The binder covered a face of the small ribosomal subunit protein bS6 from Chloroflexota, formed mainly by β-strands and an adjoining loop. The surface mixed aromatic and aliphatic side chains with scattered charges, and the binder, a 90-residue helical miniprotein, lay against it chiefly through its third helix.

Target sequence: MDLAERKRNYELVVALSPVATETEASEIVDNISEFITSSGGEVNAREEWGVKRLSYLVRNYQEGSYYKADVTMESSSVKELERTLNANQEVLVHLISKV

Starting binder: DEEEDEEVSEEEIQELEELMEQLREALADFDEDFNDETMEKLMEIAEEAIDVAQDILDNRDKVSEDQQEEIIIAMAEVTYILRQLKALRQ

Predicted starting complex, target first:
Amino acid sequence: MDLAERKRNYELVVALSPVATETEASEIVDNISEFITSSGGEVNAREEWGVKRLSYLVRNYQEGSYYKADVTMESSSVKELERTLNANQEVLVHLISKV
Amino acid sequence: DEEEDEEVSEEEIQELEELMEQLREALADFDEDFNDETMEKLMEIAEEAIDVAQDILDNRDKVSEDQQEEIIIAMAEVTYILRQLKALRQ
């Protein structure tokens, strides 16, 4: 059975504001996970890459706190997730790549 | 024959590093001289950086996990720049 014939595996990477507290960062990551699962997807793995230096300033920050998630979701939901991430001021940069 | 092309991956990684340096310079130029010419140069370098980074990641089993991490970070940064530039052109 193929409930969503366009479900695919993606890598999601986000860089969060370095001044976000652990609680704030956790809430952001949890909200992303909830969006994915509520859209019928799955979060298969999550990784914290820690604080990394950016190649240039993003909103006057030279660093970001990086998180990676391996997810499975419908291709149509990717655009909506990108809009959500783009609207979040605590998300400095993000990338969703097909695997 | 040659089953590994680690040398090709290293050349592409070096190319990406050079493009990221060019990107930083083009961004500074655009910040100082906000015009169509500096914007186009910045977009061209950013798009080339994305293409090179994607080529490396298409063969990600040929690079270390640390290198994959760095390349993905670079792609995220460049993608952000392109997104901002496309919004300005609208």
């Amino acid at each position: 059975m193929d409930l969503a014939e366009r479900k695919r595996n993606y890598e999601l990477v986000v860089a969060l504001s370095p001044v976000a507290t652990e609680t704030e960062a956790s809430e952001i990551v949890d909200n992303i996970s909830e969006f994915i699962t509520s859209s019928g997807g799955e979060v298969n793995a999550r990784e914290e890459w820690g604080v990394k230096r950016l190649s240039y300033l993003v909103r006057n920050y030279q660093e970001g706190s990086y998180y990676k998630a391996d997810v499975t979701m419908e291709s149509s939901s990717v655009k909506e997730l990108e809009r959500t991430l783009n609207a979040n001021q605590e998300v400095l940069v993000h990338l969703i790549s097909k695997v | 024959d040659e089953e590994e092309d680690e040398e090709v991956s290293e050349e592409e990684i070096q190319e990406l590093e050079e493009l990221m340096e060019q990107l930083r310079e083009a961004l500074a130029d655009f910040d100082e001289d906000f015009n169509d010419e500096t914007m186009e140069k910045l977009m061209e370098i950013a798009e080339e950086a994305i293409d090179v980074a994607q080529d490396i990641l298409d063969n990600r089993d040929k690079v270390s996990e640390d290198q994959q991490e760095e390349i993905i970070i670079a792609m995220a940064e460049v993608t952000y720049i392109l997104r901002q530039l496309k919004a300005l052109r609208q």

All structures were computed, and every verdict on binding is a prediction from the modeled interface, not a measurement. Mutations were made only in the binder, and each candidate was built on the best design so far, called the working design.

The first candidate was Y80F+I81L, in helix 3. Y80 had rested on target Y56, V58 and V93, and I81 on Y56. Taken together, the mutations appeared to favor predicted binding, and both were kept. F80 lay against target L92, V93 and H94, while L81 retained Y56 and added a backbone hydrogen bond to it. Binder A76 gained target V13 and L95, though binder R83 lost H94. Shedding the hydroxyl may have let the ring settle on a largely nonpolar patch.

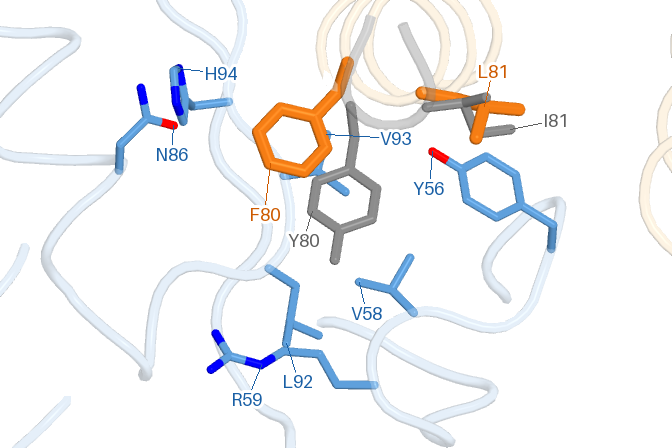
Y80F+I81L near target Y56, L92, V93 and H94, with old side chains gray, new ones orange and target residues blue. Only one of the repeated predictions is pictured each time, with dashes for its possible hydrogen bonds; the text follows the consensus of the predictions, so the two can differ.

Next came M20L+M75F. M20, in helix 1, had only grazed target S55, and M75, in helix 3, target L95. Computationally, this binder compared favorably with the working design and replaced it. L20 made no lasting contact, but F75 pressed against target L95, so the broad, rigid ring was the likelier contributor.

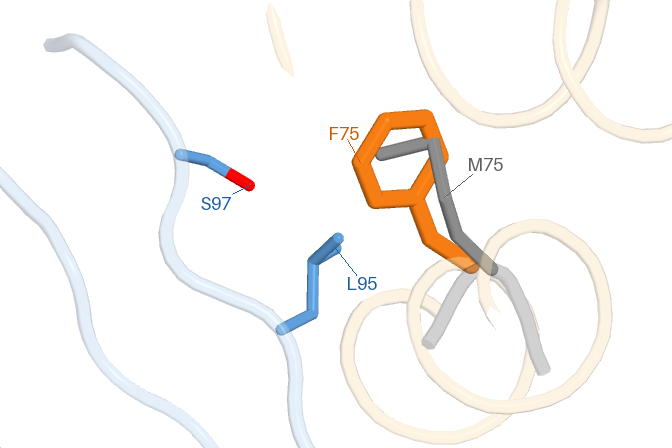
M75F beside target L95 and S97.

Q22E+L27A altered helix 1, where Q22 had no regular partner and L27 leaned on target Y56. The variant was predicted to bind about as well as the working design and was not adopted. E22 stayed clear of the target and A27 scarcely reached Y56, suggesting that the leucine's contact was dispensable.

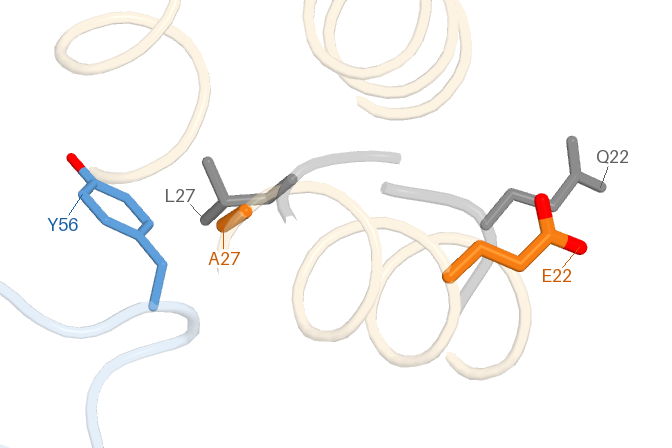
L27A+Q22E, with target Y56.

E69H+I72Q changed two helix 3 residues lying on target W49, with E69 also forming a salt bridge to target K52. With these mutations, the modeled binder held the target about as firmly, and the working design stood. Both new side chains still covered W49, and a hydrogen bond from H69 to it perhaps offset the lost bridge.

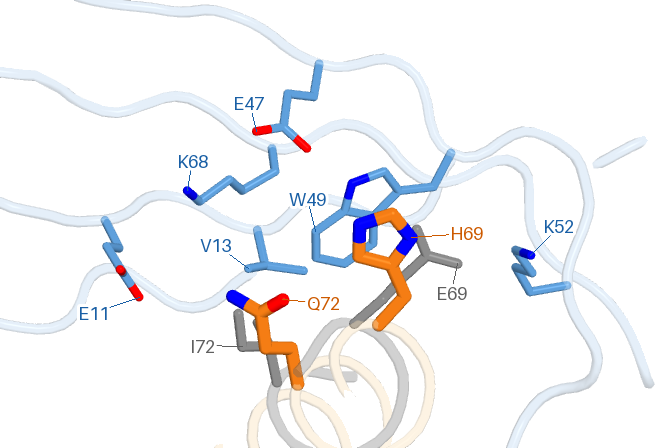
I72Q+E69H around target W49 and K52.

F80N+R83M replaced the ring on target L92, V93 and H94, along with an arginine then paired with target E82. The pair appeared to disfavor predicted binding strongly. N80 kept V93 and hydrogen-bonded to the H94 backbone, M83 found no partner, and binder A76 lost target V13. One polar bond probably could not repay the loss of both nonpolar surface and a salt bridge.

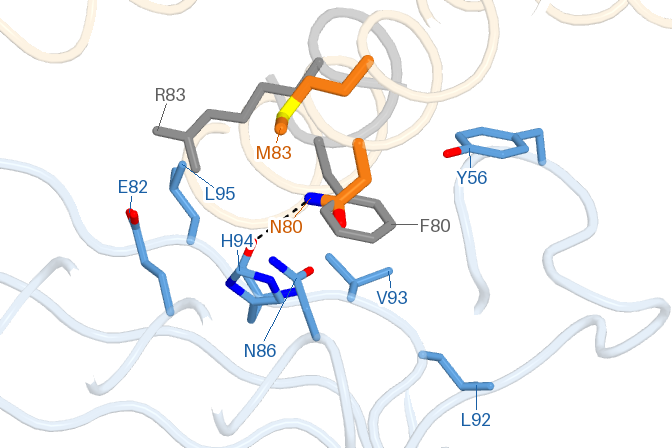
F80N+R83M near target E82, L92, V93 and H94.

E69Y+I72L+F80L+L81F touched both ends of the helix 3 interface: E69 and I72 at target W49, F80 on the strand around target V93, and L81 at target Y56. Computationally, this candidate compared very unfavorably with the working design. It could not be placed reliably on the target, leaving no contacts to explain the result.

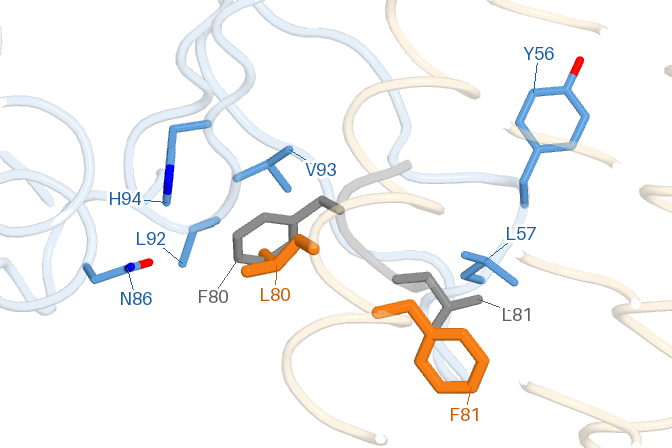
F80L+L81F, with target Y56, L92, V93 and H94.

In F75Y+E77Q, the ring on target L95 gained a hydroxyl and E77 lost its charge. That glutamate had hydrogen-bonded to target S55, Y66 and the loop backbone. The variant was predicted to bind less avidly than the working design. Y75 still met L95 and Q77 kept the loop bonds, but contact with Y66 disappeared. A carboxylate may accept that tyrosine's hydrogen bond better than an amide does, although Y75 could also have contributed.

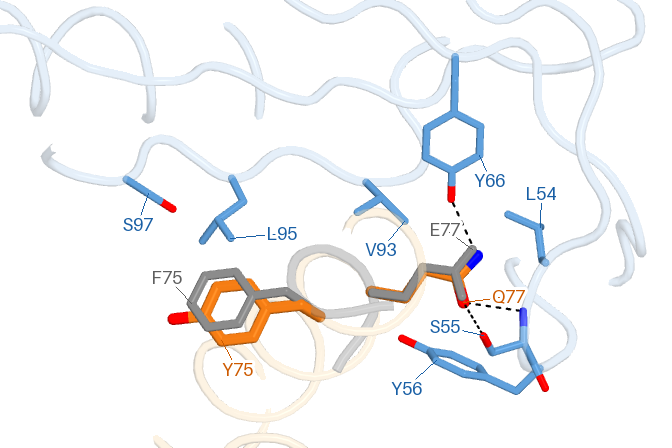
E77Q+F75Y among target S55, Y56, Y66 and L95.

E7G+E17R+L27A+Q68E combined three mutations in helix 1 with one in helix 3. Of the old residues, only L27 had a steady contact, with target Y56. With these changes, the binder was predicted to hold the target more firmly, and all four were carried forward. A27 just brushed Y56, the other three stayed uninvolved, and binder L23 now rested on Y56. Helix 1 may have settled differently, but L27A had earlier been part of a neutral pair, and the contacts did not identify a cause.

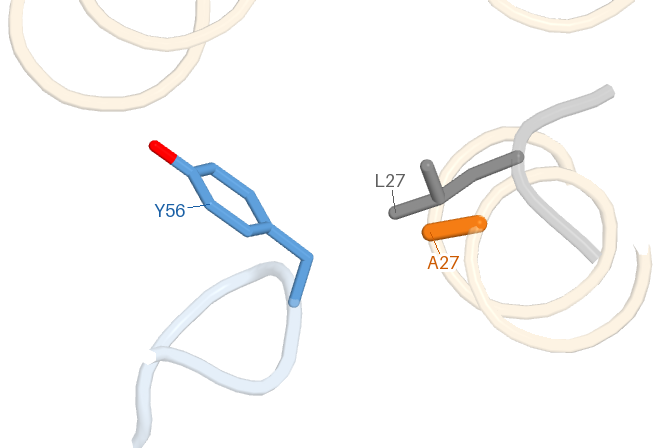
L27A beside target Y56.

E2N+I72H paired a change near the N-terminus, where E2 had no partner, with replacement of the isoleucine on target W49. Together they appeared to disfavor predicted binding. N2 remained free, while H72 kept W49 and hydrogen-bonded to target E11. Since glutamine had been tolerated here alongside E69H, the ring's shape was a likelier difficulty than polarity alone.

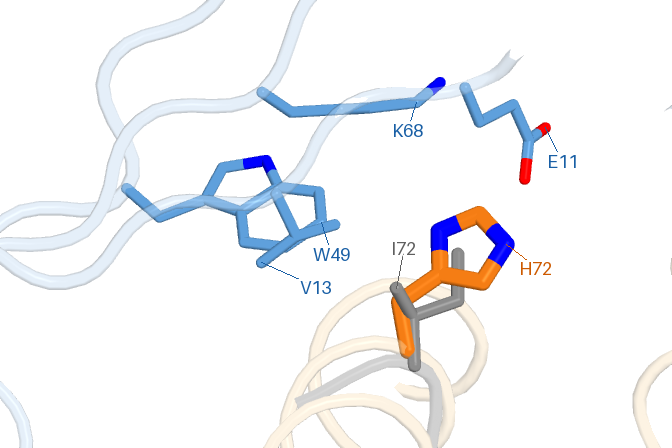
I72H among target E11, V13, W49 and K68.

L20M+I72H exchanged the same isoleucine on target W49, together with a leucine that skimmed target S55. Computationally, this binder compared unfavorably with the working design. M20 likewise skimmed S55, H72 bonded to target E11 and lay against W49 and K68, and binder L23 lost target Y56. Two setbacks sharing I72H implicated the histidine, despite its added contacts.

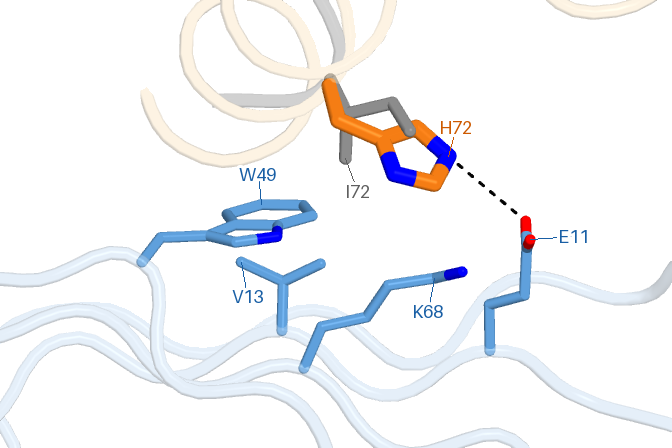
I72H, with target E11, V13, W49 and K68.

L42V+K86R made conservative substitutions in helices 2 and 3, at positions with no sustained target contact. The variant was expected to bind about as well as the working design, which was retained. Neither new residue engaged the target, and binder L23 slipped from target Y56 at no evident cost.

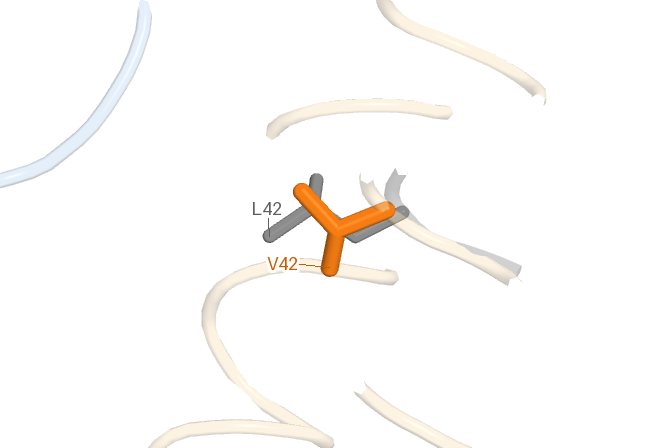
L42V, with no target residue near enough to be drawn.

In L20S+E69Q+A76W+R83H, the small A76 had fitted against target V13 and L95, and E69 had engaged target W49 and K52. L20 and R83 made only glancing contacts. With these mutations, the modeled binder held the target far less firmly. W76 reached target W49, Y66 and K68 as well, but the binder shifted, pulling its F75 from L95 and its E77 from Y66. Q69 also lacked the salt bridge. The tryptophan probably acted as a wedge where there was little room.

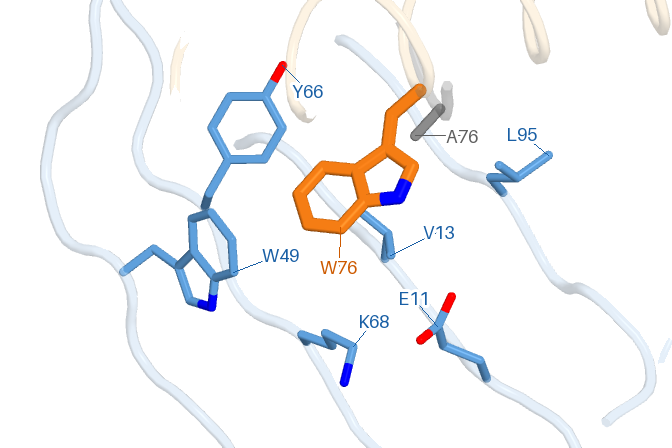
A76W among target V13, W49, Y66, K68 and L95.

L23S+I73K+F75Y+L81T made four nonpolar contacts more polar. L23 and L81 had flanked target Y56, I73 had sat among target W49, K52 and Y66, and F75 had covered target L95. As a set, the mutations appeared to disfavor predicted binding severely, and no dependable complex emerged. Lost hydrophobic surface and a lysine next to target K52 were plausible but unconfirmed causes.

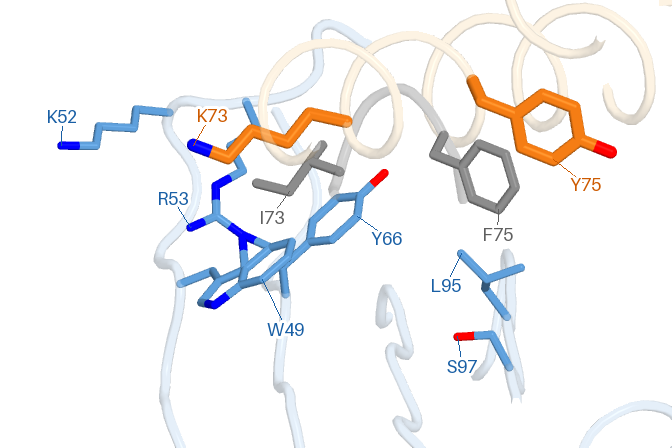
I73K+F75Y, with target W49, K52, Y66 and L95.

L23Q+E69Y+I73A+F75M altered the leucine on target S55 and Y56, both residues bridging target W49 and K52, and the ring on target L95. Computationally, the candidate compared very poorly with the working design. Y69 hydrogen-bonded to target E47 and kept W49, but A73 retained only Y66, and Q23 and M75 hardly met their former partners. Thinner packing at three sites seemed to outweigh the new bond.

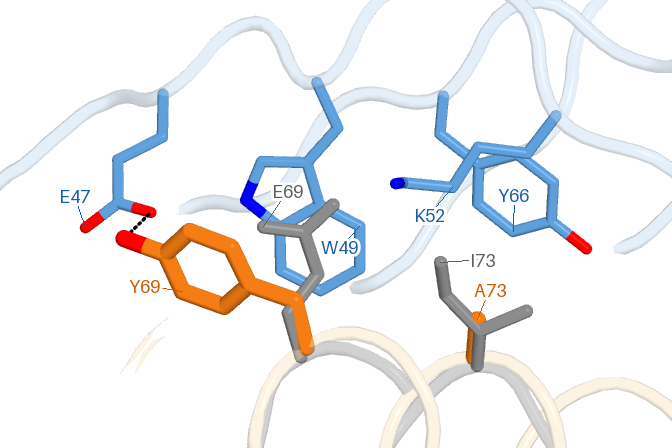
E69Y+I73A near target E47, W49, K52 and Y66.

R24L+E69D+I73Y+L81G replaced a helix 1 arginine bonded to the backbone of target L54, the two residues at target W49 and K52, and the leucine on target Y56. The variant was predicted to bind far less avidly. L24 met target S55, Y73 bonded to the target R53 backbone, and G81 nearly lost Y56. D69 paired with target K68 but approached E47, and as the binder shifted, its E68 neared target E11 and its E77 lost contacts. Displacement and repulsion between acids probably both mattered.

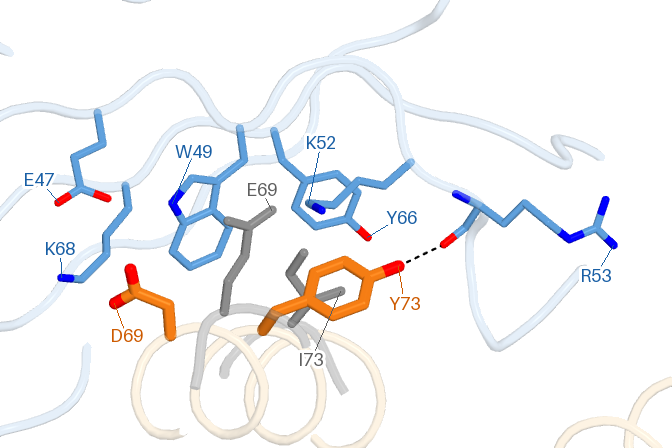
I73Y+E69D near target E47, W49, K52, R53 and K68.

R24L+E77L removed two hydrogen-bonding side chains, R24 at the backbone of target L54 and E77 at target S55 and Y66. With both leucines, the binder was predicted to hold the target far less firmly, and its placement became uncertain. Leucine cannot supply those bonds, so polar target groups may have been left without partners.

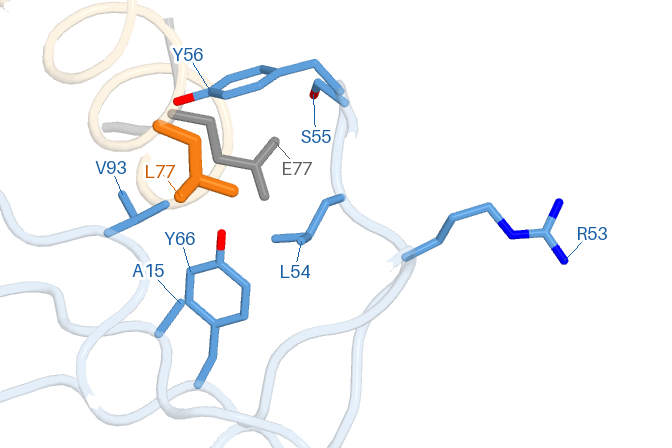
E77L overlaid on the working design's pose, near target L54, S55, Y56 and Y66.

L23F+R60E+E69Q+L81M changed two leucines on target Y56 and two salt bridges, from the loop residue R60 to target E11 and from E69 to target K52. Taken together, the mutations appeared to disfavor predicted binding. F23 and M81 kept Y56, Q69 hydrogen-bonded to K52, and E60 had no partner. As an earlier candidate had tolerated losing the K52 bridge, the charge reversal at position 60 was a reasonable suspect.

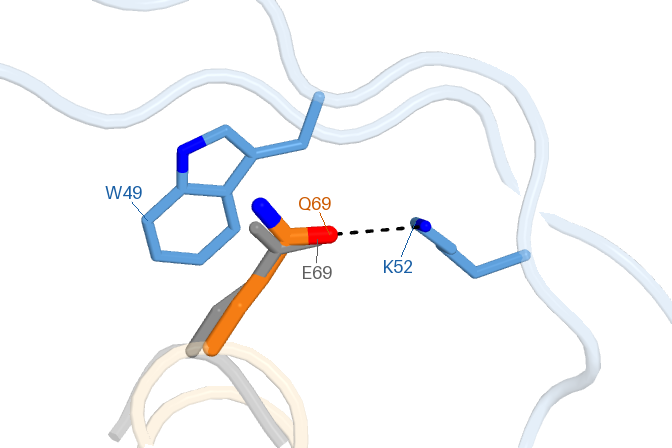
E69Q beside target W49 and K52.

The best design overall was therefore the one completed by E7G+E17R+L27A+Q68E, which also carried Y80F+I81L and M20L+M75F. Its interface was modeled with confidence, and it was predicted to bind far better than the starting binder.

Final binder: DEEEDEGVSEEEIQELRELLEQLREAAADFDEDFNDETMEKLMEIAEEAIDVAQDILDNRDKVSEDQEEEIIIAFAEVTFLLRQLKALRQ

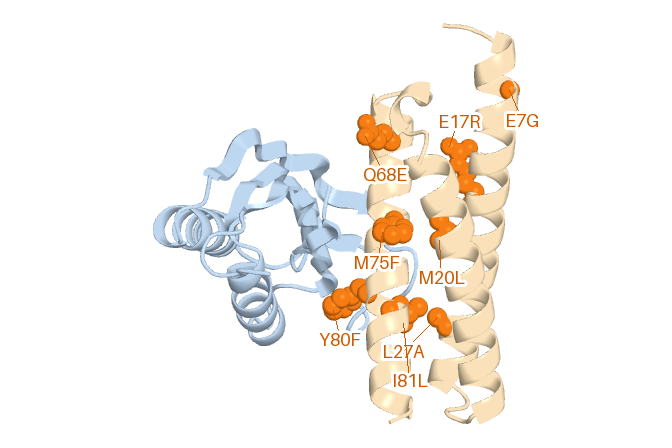
The final complex, with the target pale blue, the binder pale orange and side chains that differ from the start as orange spheres.

On this target, the predictions favored a closely fitted, largely nonpolar helix 3. Phenylalanines at binder positions 75 and 80 covered target L95 and V93, isoleucines at 72 and 73 lay on target W49, and leucines at 23 and 81 met target Y56. Between these contacts, position 76 suited a small side chain. The favored polar anchor was binder E77, bonded to target S55 and Y66, supported by R24 at the target loop backbone and R60 opposite target E11. Binder position 69 was more forgiving.

The predictions argued against bulk at position 76, histidine at 72, loss of the carboxylate at 77, small or polar replacements at 73, 80 and 81, and acids facing target E11 or E47. Because every candidate combined mutations, these individual preferences remained inferences, but added hydrogen bonds repeatedly failed to compensate for a poorer modeled fit.